User: How can a small protein grip a site that combines an exposed strand edge, a patch of hydrophobic side chains and loops rich in acidic residues? The target is a PRC-barrel-like protein from Propionibacterium, possibly a single domain of it, and the binder is a 72-residue minibinder.

Target sequence: MSEHGDHGGRDEGTAPGKALAGARVMDESGVLIGRALGFWQDEDTGVLTFVGVRDGVLGSRRHLIPLAAAEIGYERIDVPYSRSQVMASPAFEAGRAVLDEDEAAVCVHYGLTSPTPWLE

Starting binder: QDRLKIELEFDPENIELIFILFEVRRNGYRKGALKKAIKKLRELAKKTDDPFFKKRVKNAIKYLEKLERKRR

Expert: It has to replace the water around that site with suitable partners, both polar and nonpolar. In the starting design, the binder's first strand pairs with target F39 and Q41. Its first helix lies across target L20, F39, L48, L67 and I72, while its third helix meets the target loop from E43 to V47. All structures and outcomes here are computed, with effects on binding inferred from models of the complex and never measured. Each round is compared with the working design, the best so far.

User: What does R56N do, in the binder's third helix?

Expert: It is predicted to be deleterious. Asparagine keeps both the hydrogen bond and the packing that arginine has with target Q41, so the contacts don't explain the drop. Losing a positive charge near an acidic loop may contribute.

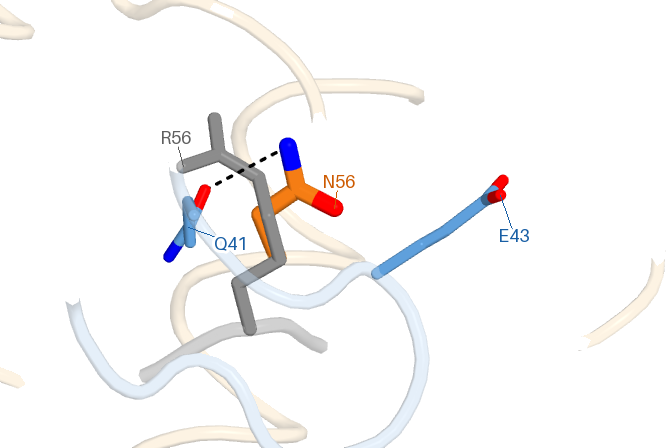
R56N beside target Q41 and E43, with the old side chain gray, the new one orange and target residues blue. These views use one predicted model apiece and draw its polar contacts as dashes; only those that persist from model to model count as bonds in the text.

User: What about Y29W/A60Y, in a loop and the third helix?

Expert: The pair ranks far worse, and the model cannot place the binder reliably. Beforehand, binder Y29 rests on target L119 and binder A60 on target G46. Tyrosine may be too large for that close approach to a glycine, but both side chains grow, so neither can be blamed alone.

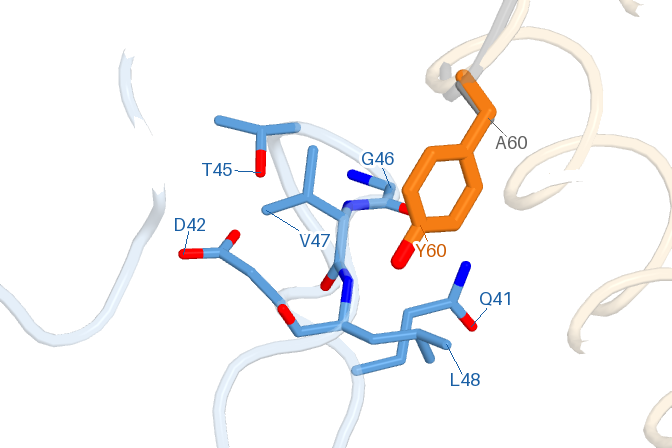
A60Y, laid onto the earlier design's pose, near target T45, G46 and V47.

User: And G28K, in the loop after the first helix?

Expert: It is predicted to be neutral. Glycine has no consistent contact, whereas lysine reaches target W118. Meanwhile binder R25 loses its hydrogen bond to the backbone of target A68, so gain and loss may cancel. The starting sequence remains the working design.

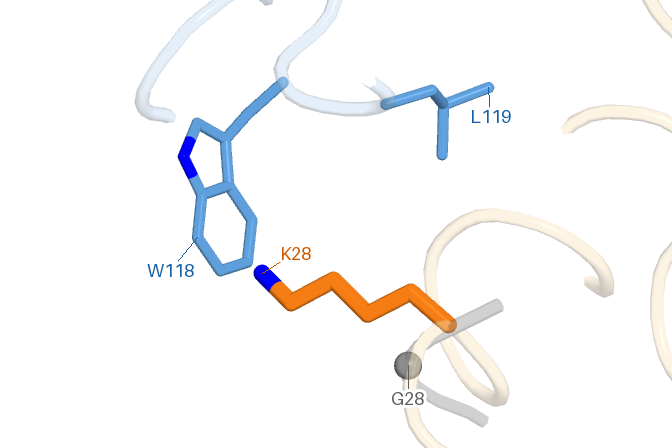
G28K with target W118 and L119.

User: How does L4F fare, just before the binder's strand?

Expert: The ranking is essentially unchanged. Phenylalanine retains leucine's contact with target A97, and adds packing and a backbone hydrogen bond with target E43. Binder K5 also gains contact with target Q41. These additions bring no clear benefit, and the mutation is not kept.

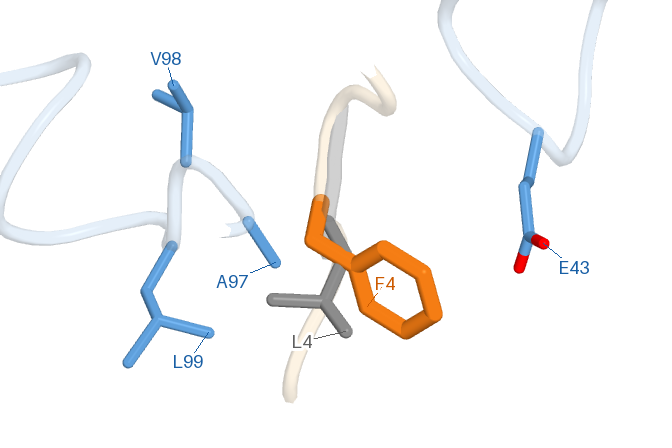
L4F among target E43, A97, V98 and L99.

User: What happens with R25S in the first helix?

Expert: The binder is predicted to bind worse. Arginine lies against target I72 and hydrogen-bonds to the backbone of target L67, A68 and A70. Serine only grazes I72 and is presumably too short to reach those carbonyls. New contacts from binder R3, K5 and Y63 do not make up the difference.

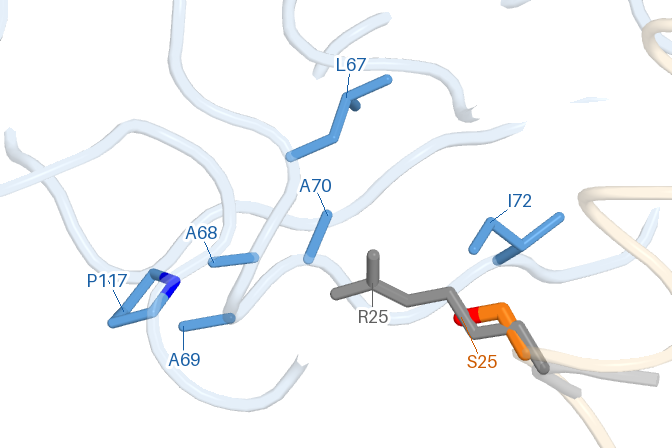
R25S facing target L67, A68, A70 and I72.

User: And R25E at the same position?

Expert: That is predicted to be strongly deleterious, and no dependable bound arrangement emerges. Glutamate cannot donate hydrogen bonds as arginine does, and would point a negative charge at the target's carbonyl oxygens. This suggests that serine merely removes a good interaction, while glutamate introduces a repulsive one.

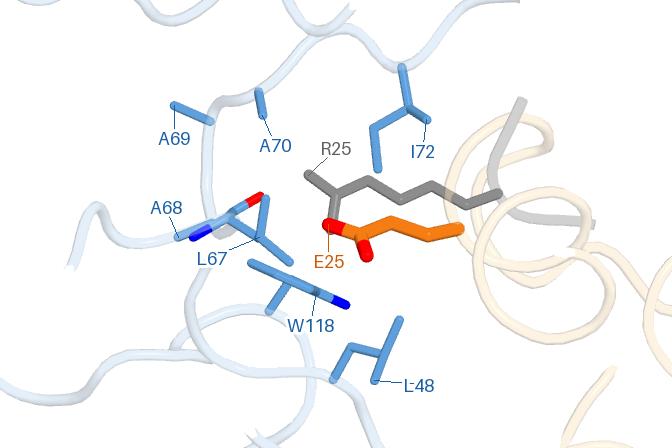
R25E with target L67, A68, A70 and I72.

User: What does F19H do, earlier in that helix?

Expert: By the model, binding is about as likely as before. Phenylalanine touches target P16 and G17, and histidine keeps only P16. Binder F10 picks up target A36, while binder K5 loses target W40. Position 19 seems to tolerate a more polar ring, but the mutation is not adopted.

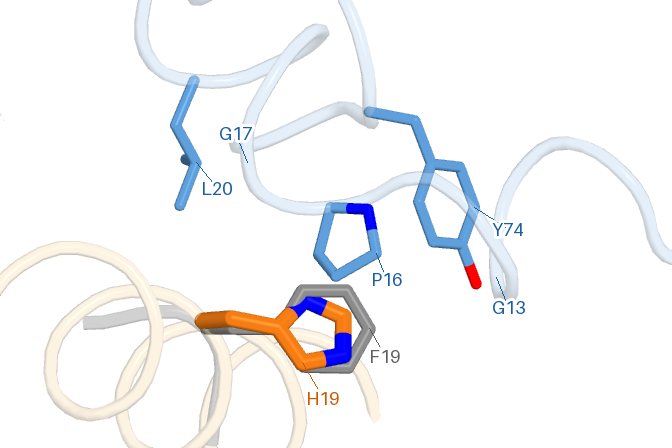
F19H near target P16, G17 and L20.

User: How about Q1H/Y29F, at the N-terminus and in the loop after the first helix?

Expert: Together they are predicted to be neutral and are not carried forward. Histidine brushes target D100, where glutamine has no stable contact. The ring at binder position 29 shifts from target L119 to W118, so the tyrosine hydroxyl appears dispensable, at least in this pairing.

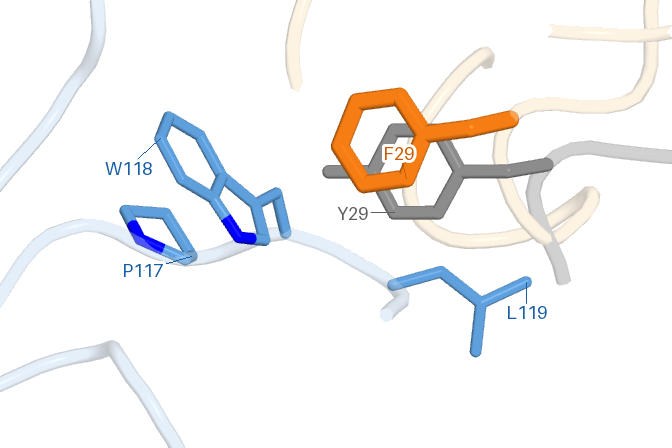
Y29F beside target P117, W118 and L119.

User: What about R26H, near the end of the first helix?

Expert: It ranks worse. Arginine stretches along target I72, G73 and Y74, but the shorter histidine makes only glancing contact with I72. Binder I18 also loses target L48, though binder R25 gains target W118. Arginine's long, flexible chain probably covers this surface better.

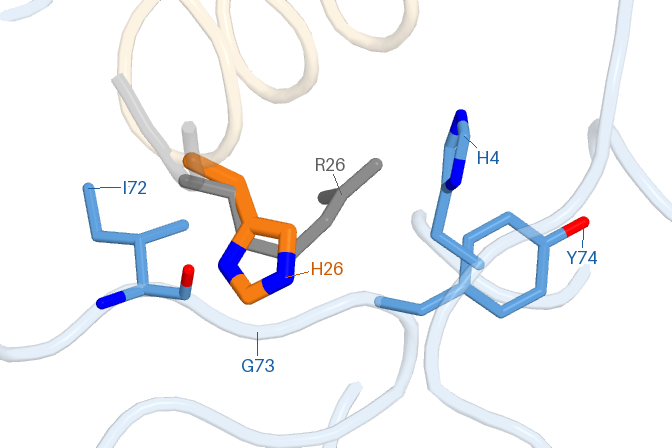
R26H alongside target I72, G73 and Y74.

User: And Y63L in the third helix?

Expert: The model makes this variant less likely to bind. Leucine preserves tyrosine's contact with target V47 and adds target L119, while binder F10 gains target A36. The contacts therefore don't account for the result, although a broad ring may simply fit better here.

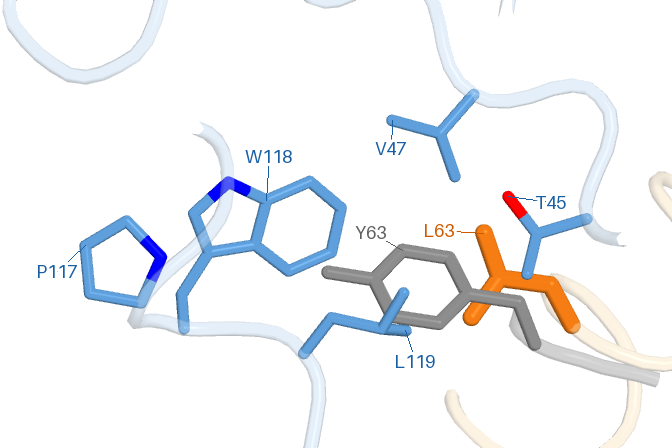
Y63L near target T45, V47 and L119.

User: Back in the first helix, what does F19M do?

Expert: It makes no real difference to the ranking. Methionine touches target G17 and L20 in place of P16 and G17. With histidine also tolerated, phenylalanine seems to offer nothing special here. The working design is still the starting one.

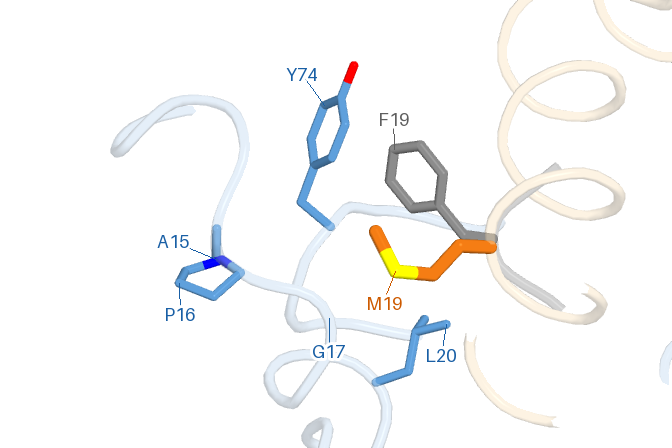
F19M with target P16, G17 and L20.

User: What comes of L21F/A60P, in the first and third helices?

Expert: The pair is predicted to be beneficial and enters the working design. Binder F21 keeps leucine's contact with target L48 and extends to G46. Binder P60 keeps alanine's contact with target G46 and adds T45.

There are losses too: binder R56 no longer hydrogen-bonds to target Q41, nor binder N59 to the backbone of target E43, and binder Y63 leaves target V47. Closer nonpolar packing around the target loop may outweigh these, but the credit cannot be divided between the mutations.

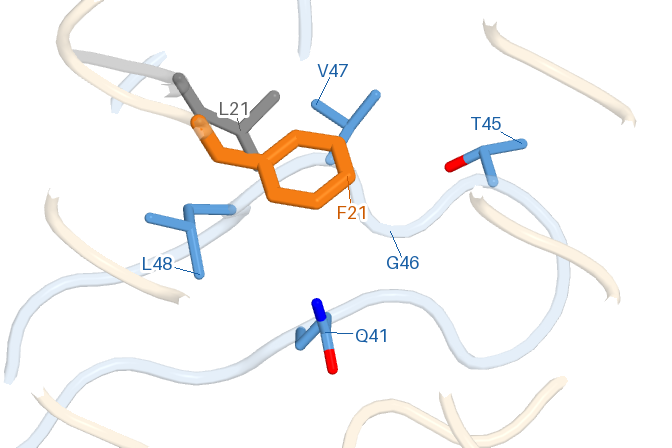
L21F next to target G46, V47 and L48.

User: How does I18S fare in the first helix?

Expert: It is predicted to bind much worse, with the complex left uncertain. In the working design, isoleucine sits against target F39 and L48. A small, polar serine would probably leave a gap over these hydrophobic side chains and bury a hydroxyl with no partner.

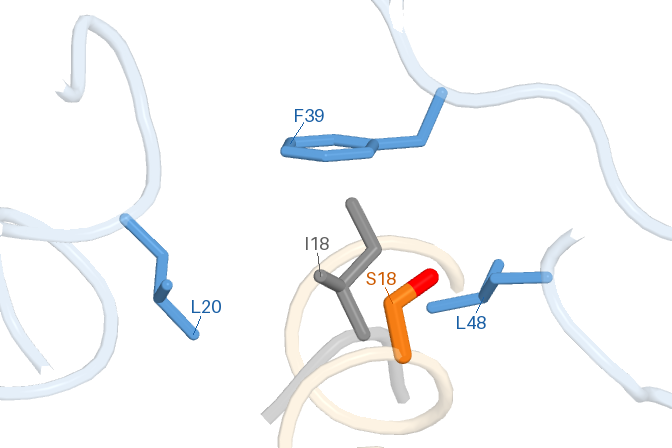
I18S, laid onto the earlier design's pose, with target L20, F39 and L48.

User: And I15T/F22A, both in that helix?

Expert: This combination ranks worse. Binder F22 spans target L20, F39, L48, L67 and I72, whereas alanine only skims L20, L48 and I72. At binder position 15, threonine contacts target A19 instead of G17. Binder F19 also gains target A19, and binder E7 gains a salt bridge to target R62. Emptying the hydrophobic pocket is the likeliest cause, though neither mutation is tested alone.

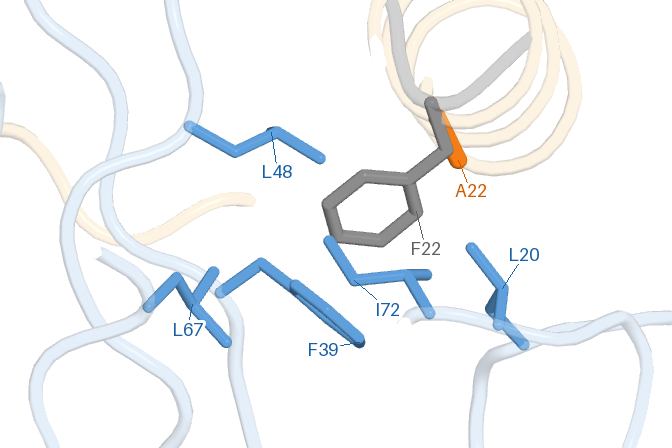
F22A amid target L20, F39, L48, L67 and I72.

User: What does F10M do, in the loop after the strand?

Expert: It is predicted to be deleterious. Phenylalanine covers target A21, L37, G38 and F39, while methionine holds only A21 and F39. A flat, rigid ring probably suits the surface around a glycine better than a narrow, flexible chain does.

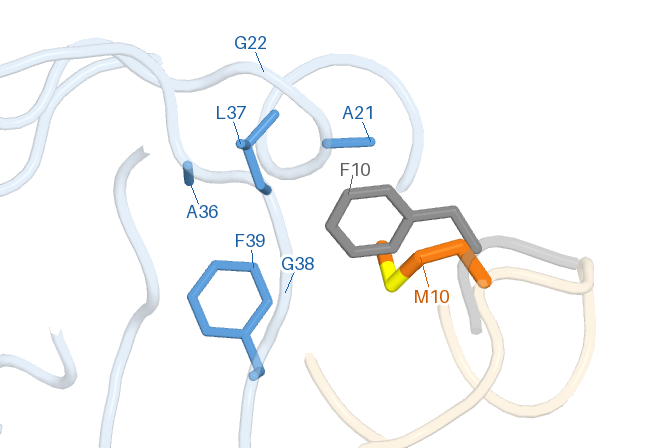
F10M against target A21, L37, G38 and F39.

User: What about L8Y, within the strand?

Expert: Binding becomes less likely, by the model. Tyrosine keeps leucine's backbone hydrogen bond with target F39 and its packing against Q41. However, binder F22 loses target L67, binder I15 moves from target G17 to P16, and binder P60 gains target D44. The larger side chain may nudge the helices out of position.

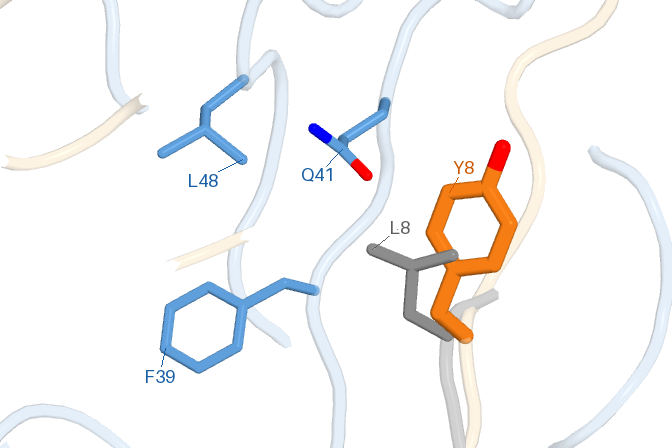
L8Y with target F39, Q41 and L48.

User: And L4I, just ahead of the strand?

Expert: It ranks better, so the working design now carries L4I/L21F/A60P. Isoleucine trades leucine's contact with target A97 for packing and a backbone hydrogen bond with target E43, and binder F10 gains target A36. L4F makes the same hydrogen bond without benefit in the earlier background, so that bond is an incomplete explanation. Isoleucine's beta-branched shape, which favors an extended backbone, may help.

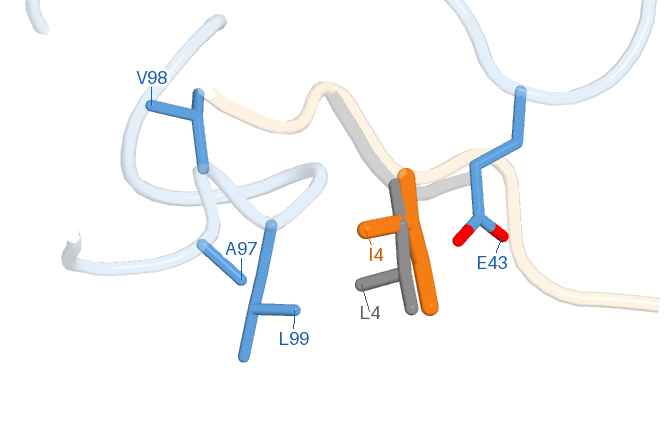
L4I among target E43, A97, V98 and L99.

User: What happens with F19G in the first helix?

Expert: The binder is predicted to bind better, and the mutation is kept. In the working design, phenylalanine now leans on target Y74, while glycine only lightly meets target P16 and G17. Binder I15 gains target K18, but binder I4 loses its packing with target E43, and binder R26 loses a hydrogen bond to the backbone of target I72.

These contacts don't readily explain the gain. Histidine and methionine, both fairly large, are neutral in the earlier background, so removing the side chain may let the helix settle more comfortably.

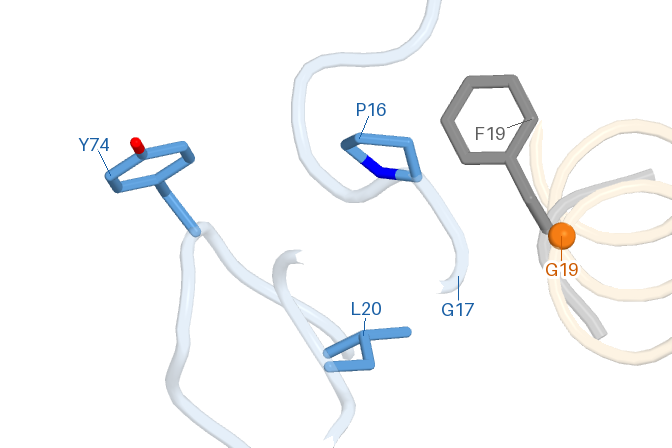
F19G near target P16, G17, L20 and Y74.

User: What does Q1S do at the N-terminus?

Expert: It is predicted to be neutral and is not kept. Glutamine and serine both make only marginal contact with target D100, as might be expected of a loose chain end.

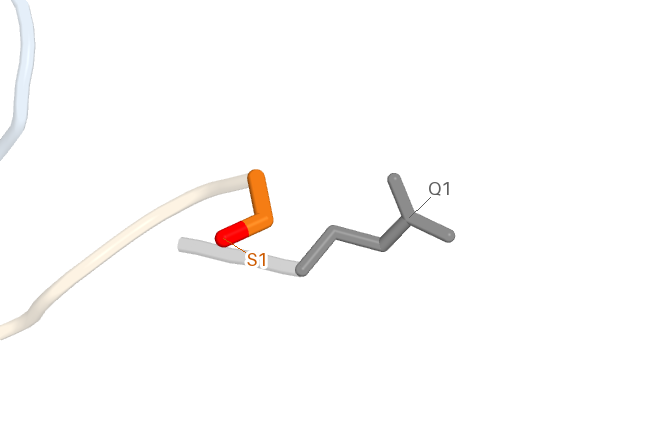
Q1S, with the old binder laid onto the new pose and no target residue close enough to be drawn.

User: Which design ranks best overall, and what does this target want from a binder?

Expert: The best carries L4I/F19G/L21F/A60P. It ranks far better than the start, and its interface is predicted with confidence.

Final binder: QDRIKIELEFDPENIELIGIFFEVRRNGYRKGALKKAIKKLRELAKKTDDPFFKKRVKNPIKYLEKLERKRR

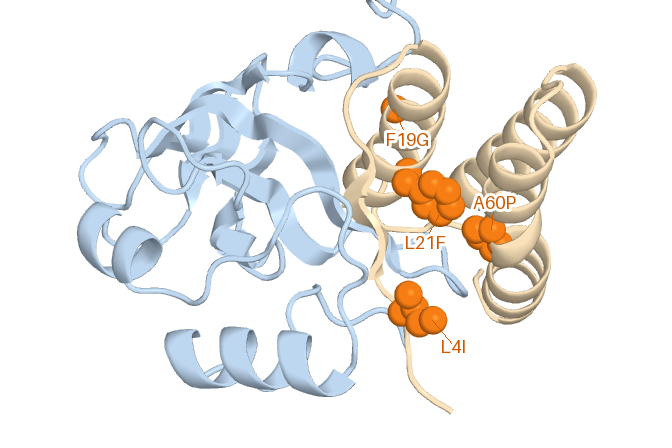
The whole final complex, with the target pale blue, the binder pale orange and side chains that differ from the start as orange spheres.

The predictions favor a paired strand beside a well-filled hydrophobic patch. Binder I4, I6 and L8 hydrogen-bond through their backbones to target E43, Q41 and F39, with isoleucine preferred at position 4. Binder K5 forms salt bridges with target D42 and E103, as binder E7 and E9 do with target R62, though these charges are not varied here.

On the patch, the predictions favor an aromatic ring at binder position 10 over target L37 and G38, a branched hydrophobic residue at 18 against target F39, and probably a large ring at 22 between target L20, L48, L67 and I72. Binder R25 supplies the long, positively charged donor that suits the backbone of target L67 and A70. Binder F21 and P60 are favored as a pair around target G46, and glycine does best at binder position 19.

Binder R26, R56 and Y63 are worth retaining on the evidence of the earlier background, while positions 1 and 28 appear tolerant. The predictions argue against a short or acidic residue at binder position 25, a small polar one at 18, methionine at 10, tyrosine at 8, shrinking 15 and 22 together, or enlarging 29 and 60 together.